The chemical problem at this site on YvoA, an HTH-type transcriptional repressor from Eubacteriales, was that greasy side chains sat right beside charged groups and hydroxyls. A 63-residue minibinder had to cover the nonpolar surface without cutting those polar neighbors off from water or a partner. The structures and binding effects below are all model predictions, and experiments might show something different.

Target sequence: MDFVLIMPMINQQPAYGYGIISKLERQKPLGKGTQIMNIVISNQFGIPIYEQIKEQIKTSILTGELPENAPLPSLRQLARDLQVSLVTTTRAYSELELEGFVQTMPGKGVYVKKINEALVRDKYLKEAEAALTAAAQRGKLAGLSVSDLHGMLDTIERAIK

Starting binder: DPEALRTMFEVLAEYMAEKLEADGMDEDAERFRREVERIEEEGGPDALQRAIALAERYEARRQ

A model of the two together, with the target as the first chain:
């Protein structure tokens, strides 16, 4: 199965997840100039749709693809583009605002805020901790020692660089 | 920002009530409006999140 949650590092290439898109019935045209975020939704990951939307927008903000003061689509426009309920887009935008990533300007729309560096650090630390926890759990099932896990991390770090 | 949250609250409430009415679920729409009104009267820092959760429950009923 080749469906995966598409992470920001691969959103720079247009032709990703086509097979997954056919399963969702909620396809978003890829590479269109009017669609600034390249959001991909999957009902097969067990992750709520609003959370998928929220995390992809958050990542785009943190990577700089959505710069400070960039306008986001309206709640209705986003719902139409992603073929999801306005309840879903409202949930995503409200949580982004509570977390300090966007600001709603009454009568004008939703805009990207200047990001607090602590928020950026906290997000990546939490993601790193979750990934390491999952790796450690799987390592224990495979019978790996702590030393084996450290060796794996060293190898991975070299490959990333 | 209280004004921004009120704007989202109002857009959400109007949307959900209109969808329920369009589906012929007038009793549910009236109940939803009363419950939203109660949330607004009670207020509090999580009023919008409570309204969202309410709307999610009513949206599930439409399916």
């Amino acid at each position: 199965m080749d469906f995966v949650l598409i992470m920001p590092m691969i959103n720079q290439q247009p032709a990703y997840g086509y097979g997954i898109i056919s399963k969702l019935e909620r396809q978003k045209p890829l590479g269109k100039g009017t669609q600034i975020m390249n959001i991909v939704i999957s009902n097969q990951f067990g992750i709520p749709i609003y959370e998928q939307i929220k995390e992809q927008i958050k990542t785009s903000i943190l990577t700089g693809e959505l710069p400070e003061n960039a306008p986001l689509p309206s709640l209705r426009q986003l719902a139409r583009d992603l073929q999801v309920s306005l309840v879903t887009t409202t949930r995503a935008y409200s949580e982004l605002e509570l977390e300090g990533f966007v600001q709603t300007m009454p009568g004008k729309g939703v805009y990207v805020k200047k990001i607090n560096e602590a928020l950026v650090r906290d997000k990546y630390l939490k993601e790193a901790e979750a990934a390491l926890t999952a790796a450690a759990q799987r390592g224990k099932l495979a019978g790996l020692s702590v030393s084996d896990l450290h060796g794996m991390l060293d190898t991975i770090e070299r490959a990333i660089k | 920002d209280p004004e921004a949250l009120r704007t989202m609250f109002e857009v959400l409430a109007e949307y959900m009530a209109e969808k329920l009415e369009a589906d012929g679920m007038d009793e549910d729409a009236e109940r939803f409006r009363r419950e939203v009104e109660r949330i607004e009267e009670e207020g509090g820092p999580d009023a919008l999140q409570r309204a969202i959760a309410l709307a999610e429950r009513y949206e599930a009923r439409r399916q």

At the start, binder helix 1 laid M8, L12 and Y15 along the target helix running from L86 to S94. Binder helix 3 added I52 and A55, along with the polar Q49, E56 and E59, while its N-terminal loop reached target T104 and P106. Each step was made on the best design so far, the reference, and compared with it.

Step 1 swapped Y to K at position 15, which was predicted to make a far worse binder. The tyrosine in helix 1 had rested against target L86 and V87, and with lysine the model could not place the binder reliably. A flexible, charged chain was probably a poor substitute for a broad ring over those nonpolar residues.

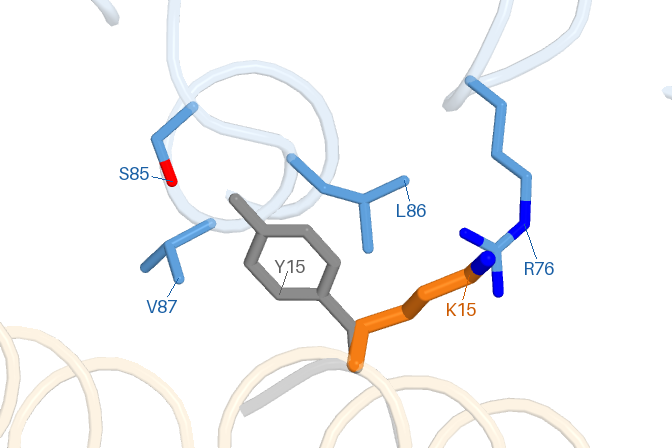
Y to K at position 15, overlaid on the earlier pose near target R76, S85, L86 and V87, with the old side chain gray, the new one orange and the target's residues blue. These views use one predicted model apiece and draw its polar contacts as dashes; the text goes by what most predictions agree on, which may be fewer bonds.

Step 2 combined D to H at position 1, A to W at position 4 and M to H at position 8, and predicted binding deteriorated. H1 had no lasting contact, while W4 kept alanine's contact with target T104 and added E97. M8 had lain against target Y93, S94 and T104, but H8 met T90 instead. Trading methionine for a polar ring may have been costly, though no swap was tested alone.

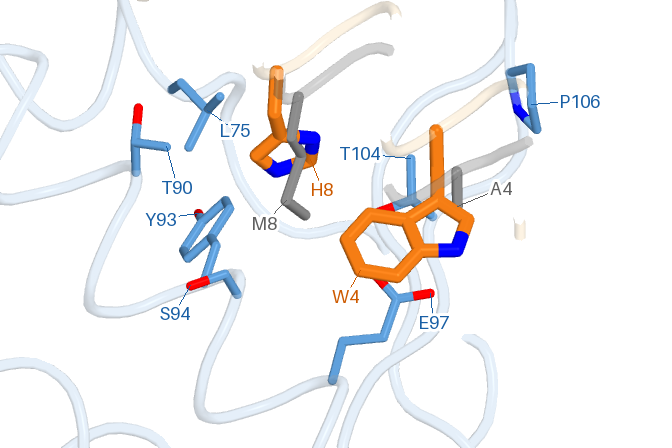
M to H at position 8 and A to W at position 4, with target T90, Y93, S94, E97 and T104.

Step 3 swapped A to L at position 4, A to N at position 55 and E to Q at position 56, and the model said the interface weakened sharply. The alanines had sat against target T104 and V87 respectively, and E56 had formed a salt bridge with target R91. No dependable complex emerged, so crowding and the lost charge both remained suspects.

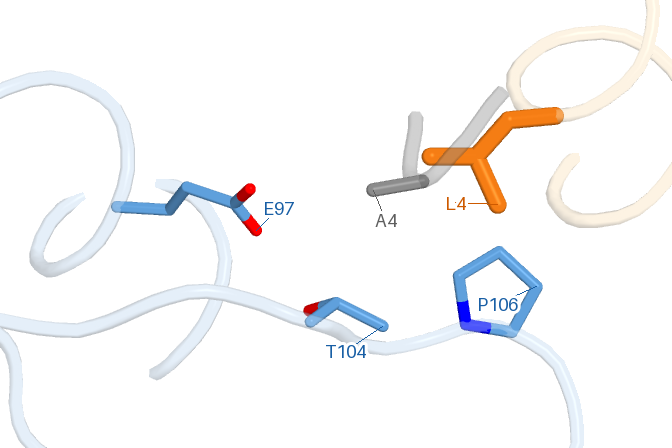
A to L at position 4, overlaid on the earlier pose near target E97, T104 and P106.

Step 4 swapped L to S at position 5, and the binder came out greatly improved in predicted binding. The leucine in the N-terminal loop had made no consistent target contact, and serine only grazed target G107. The larger changes were around it. Binder E3 and A4 left target P106 and T104, A4 formed a backbone-to-backbone hydrogen bond with target K108, and binder M8 reached target L75. The small polar residue apparently let the loop settle differently, even though this brought binder R6 near the like charge of target R76. This became the reference.

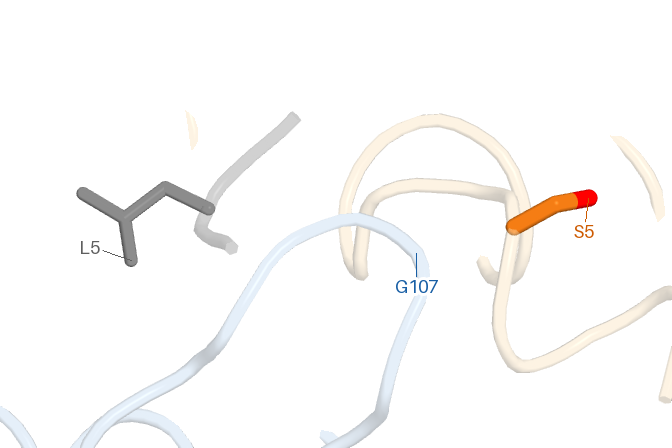
L to S at position 5 near target G107, with the old binder laid onto the new pose.

Step 5 brought V to F at position 36, Q to E at position 49 and A to R at position 53, a set predicted to be detrimental. Position 36, in helix 2, stayed off the target. Q49 had hydrogen-bonded to target S94 and touched L98, whereas E49 formed a salt bridge with target R91, which R53 also brushed. Binder A4 lost its backbone bond to target K108. The bulky F36 might have disturbed the binder's own fold, but its effect was not isolated.

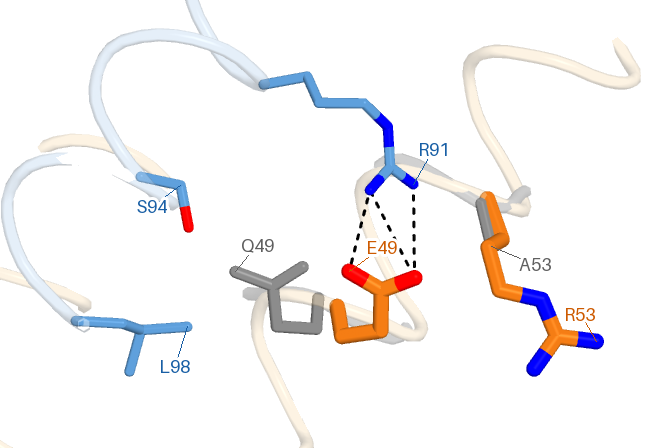
Q to E at position 49 and A to R at position 53, with target R91, S94 and L98.

Step 6 swapped Y to W at position 15, Q to M at position 49 and E to N at position 56, and the computed effect was severely detrimental. In this reference, Y15 hydrogen-bonded to target S85 as well as covering L86 and V87. The swaps altered that ring and removed the groups that had paired with target S94 and R91. The model found no trustworthy placement, and the blame could not be divided.

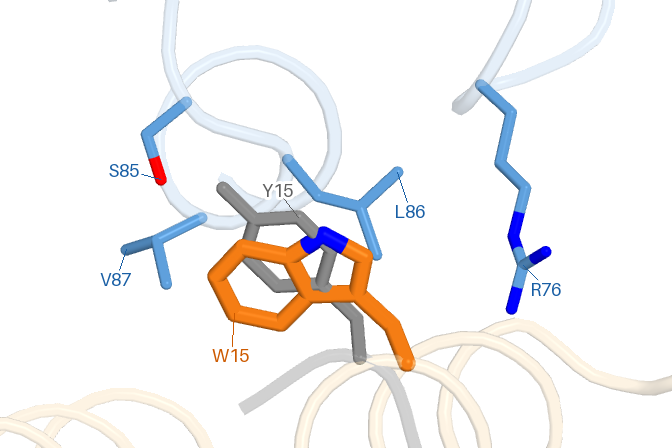
Y to W at position 15, with target R76, S85, L86 and V87.

Step 7 swapped only Y to H at position 15, which made for a much poorer binder in the prediction. Tyrosine's contacts with target S85, L86 and V87 gave way to an uncertain pose. Histidine is smaller and more polar, so an aromatic ring alone seemed insufficient. As with lysine, the likely shortfall was nonpolar coverage.

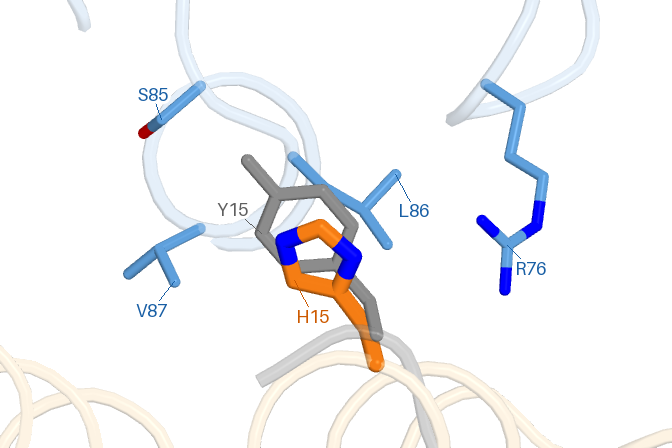
Y to H at position 15, with target R76, S85, L86 and V87.

Step 8 combined A to E at position 4, E to D at position 21 and I to L at position 52, and modelled binding fell steeply, leaving no reliable pose. A4 had made backbone hydrogen bonds with target G107 and K108, I52 had fitted against target T90 and R91, and E21 had been off the interface. A charge in the close-lying loop or different branching at position 52 could each have spoiled the fit.

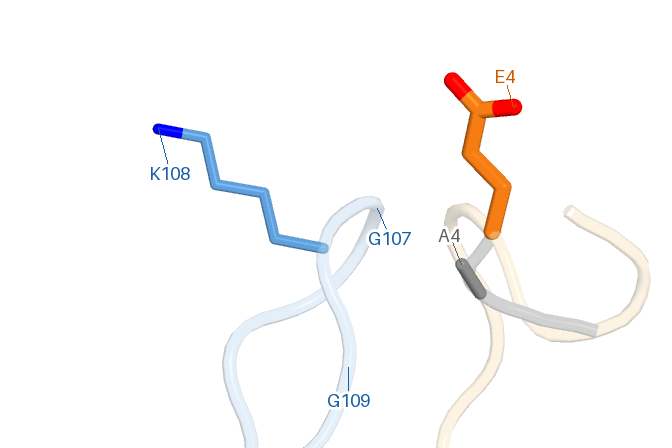
A to E at position 4, with target G107, K108 and G109.

Step 9 swapped A to S at position 4, K to Q at position 19 and M to S at position 25, and the model said the interface strengthened. S4 only skimmed target G107 and K108, where alanine had made backbone bonds, and the other two positions had no regular contact before or after. The contacts did not explain the gain, but all three swaps went into the new reference.

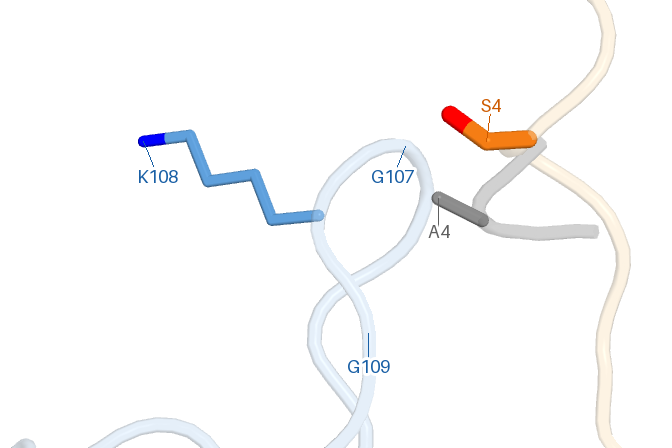
A to S at position 4, with target G107, K108 and G109.

Step 10 swapped S to A at position 4, M to L at position 16 and Q to R at position 49, leaving the binder impaired in predicted binding. A4 recovered its backbone bonds to target G107 and K108. However, L16 lost methionine's light touch on target V87, and R49 gave up the hydrogen bond to target S94 without finding a replacement. A positive charge near target R91 was one plausible liability.

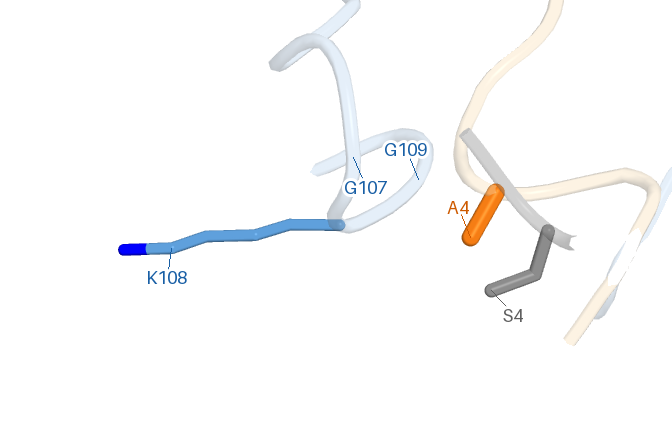
S to A at position 4, with target G107, K108 and G109.

Step 11 swapped A to R at position 53 by itself, and this was predicted to be about neutral. Neither side chain at this helix 3 position kept contact with the target, which probably explained the tolerance. The reference stayed as it was.

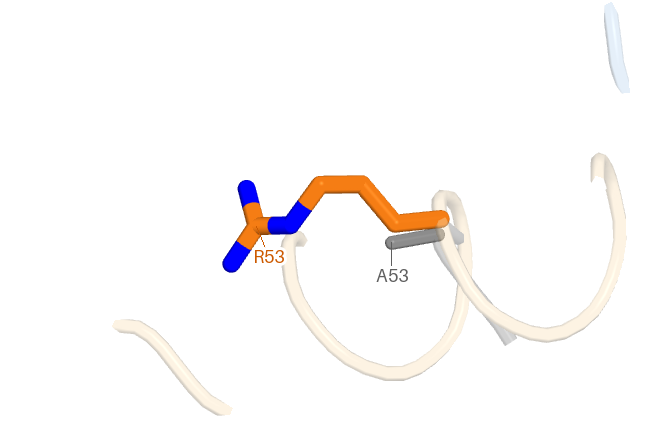
A to R at position 53, with no target residue close enough to be drawn.

Step 12 combined M to L at position 8, M to V at position 16 and E to L at position 56, and for predicted binding this was highly detrimental. M8 had nestled against target L75 and Y93, M16 had grazed target V87, and E56 had touched V87 while pairing with target R91. The variant could not be positioned with confidence. Leucine cannot form that salt bridge, and branched side chains may have fitted less easily than the flexible methionines.

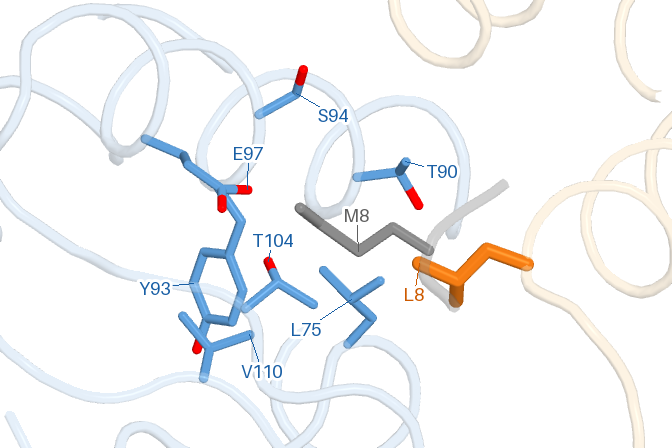
M to L at position 8, with target L75, T90, Y93, S94, E97 and T104.

Step 13 swapped E to D at position 14, E to A at position 18 and E to F at position 59, giving what was expected to be a far worse binder. E14 had been at the fringe of target R76, E18 had formed a salt bridge with it, and E59 had hydrogen-bonded to target S85 while lying against V87. No convincing complex was found, plausibly because polar anchors on two binder helices disappeared together.

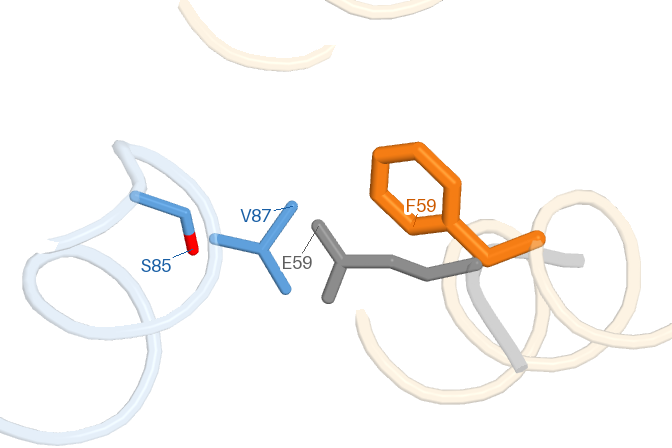
E to F at position 59, with target S85 and V87.

Step 14 brought E to R at position 40, Q to E at position 49 and A to R at position 53, and predicted binding improved. E49 exchanged glutamine's hydrogen bond to target S94 for a salt bridge with target R91. R53 only brushed R91, and position 40 in helix 2 stayed clear. The new charge pair was an appealing explanation, but the same swaps at 49 and 53 had fared worse in step 5, alongside F36 and on an earlier reference. The set was carried forward as the new reference, with the credit unresolved.

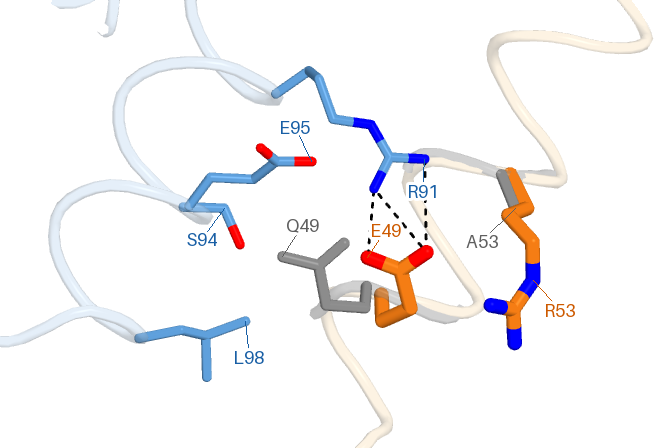
Q to E at position 49 and A to R at position 53, with target R91, S94, E95 and L98.

Step 15 swapped just E to Y at position 56, and the model said the interface weakened greatly. Tyrosine lay against target V87 and R91, but glutamate's salt bridge to R91 was gone, and binder E49 lost its own as well. Added packing apparently could not replace charge pairing here. This fitted the poor showing of the sets containing Q, N or L at this position.

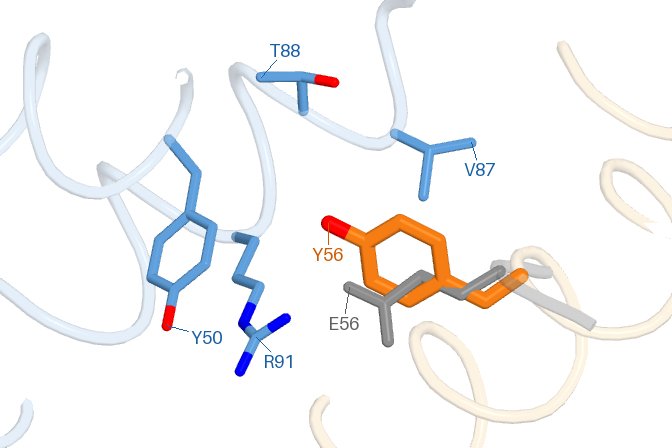
E to Y at position 56, with target Y50, V87, T88 and R91.

Step 16 combined Y to K at position 15, E to V at position 49 and R to L at position 53, and the binder was badly impaired in modelled binding, with no settled pose. Y15 had covered target L86 and V87, E49 had paired with target R91, and R53 had been marginal. Since K15 alone had been so damaging in step 1, this said little about the other two swaps.

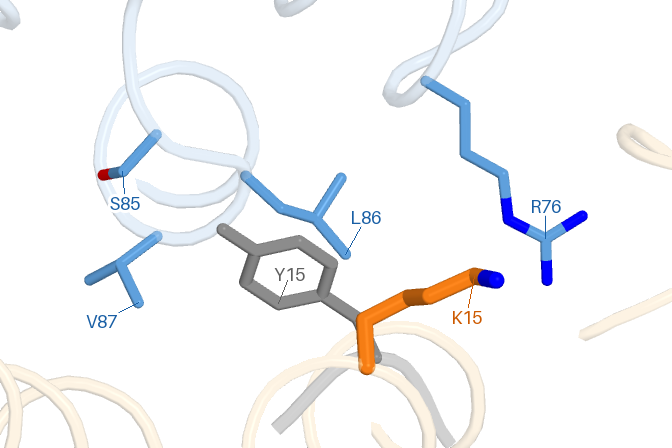
Y to K at position 15, with target R76, S85, L86 and V87.

Step 17 swapped E to R at position 3, E to R at position 14 and E to Q at position 49, which was predicted to be detrimental. E3 had formed a salt bridge with target R76, whereas R3 merely grazed target P106, and R14 put a positive charge beside R76. Q49 left target R91 for S94 and L98. Binder S4 gained contacts with target E97 and T104, but binder M8 and L12 lost target L75 and L86 respectively. Poorer charge matching may have shifted the binder off its nonpolar contacts.

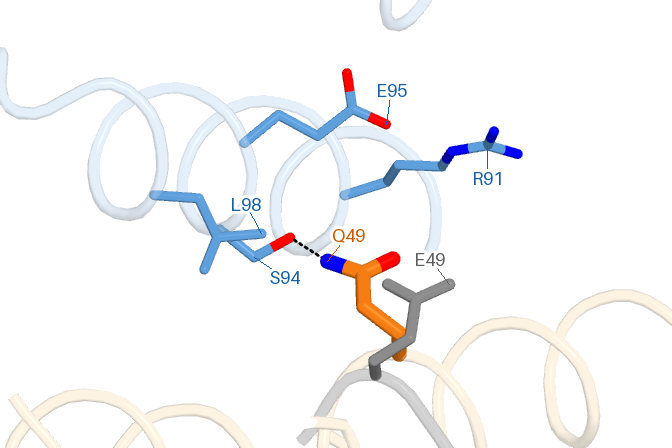
E to Q at position 49, with target R91, S94, E95 and L98.

Step 18 swapped S to A at position 4 alone, and the computed effect was roughly neutral. S4 had made a backbone hydrogen bond with target K108, while A4 kept no regular contact. That bond therefore looked dispensable, and serine seemed unlikely to explain the gain in step 9 by itself. The reference was unchanged.

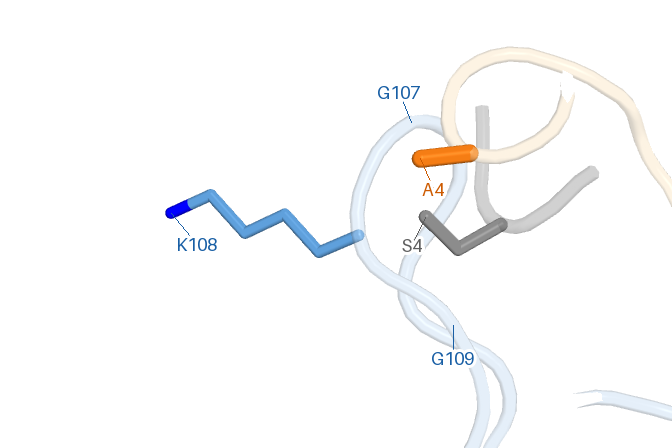
S to A at position 4, with target G107, K108 and G109.

The best design overall came from step 14, with a confidently modelled interface and far better predicted binding than the start. It carried L to S at position 5, A to S at position 4, K to Q at position 19, M to S at position 25, E to R at position 40, Q to E at position 49 and A to R at position 53.

Final binder: DPESSRTMFEVLAEYMAEQLEADGSDEDAERFRREVERIREEGGPDALERAIRLAERYEARRQ

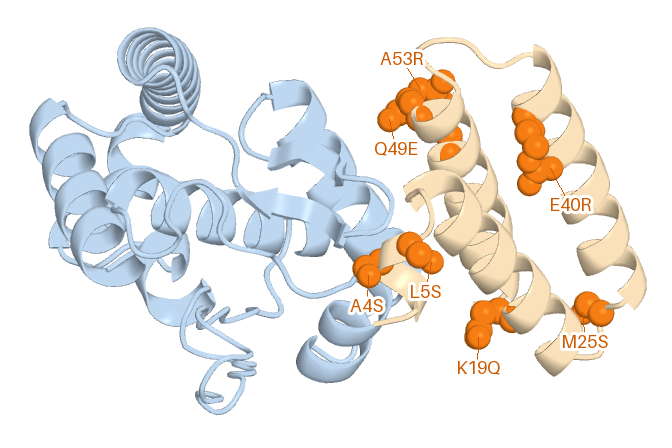
The whole final complex, with the target pale blue, the binder pale orange and the side chains that differ from the start as orange spheres.

Taken together, the predictions favored a nonpolar center against target L75, L86, V87, T90 and Y93, supplied by binder M8, V11, L12, Y15, I52 and A55. The evidence was clearest for tyrosine at position 15, where lysine and histidine were each very costly. The others were changed only in combination or never tested.

Around that center, the predictions favored acids facing the target's arginines. Binder E56 against target R91 had the strongest support. Binder E49 with R91, E3 and E18 with target R76, and E59 with target S85 completed the rim, though none was tested alone. In the N-terminal loop, serine was much preferred to leucine at position 5, and either serine or alanine served at position 4.

The swaps to avoid, on these predictions, were those that replaced the tyrosine at 15 with something more polar or removed the charge at 56. With less certainty, the same went for positive charges at 3, 14 or 49 and larger side chains at 4.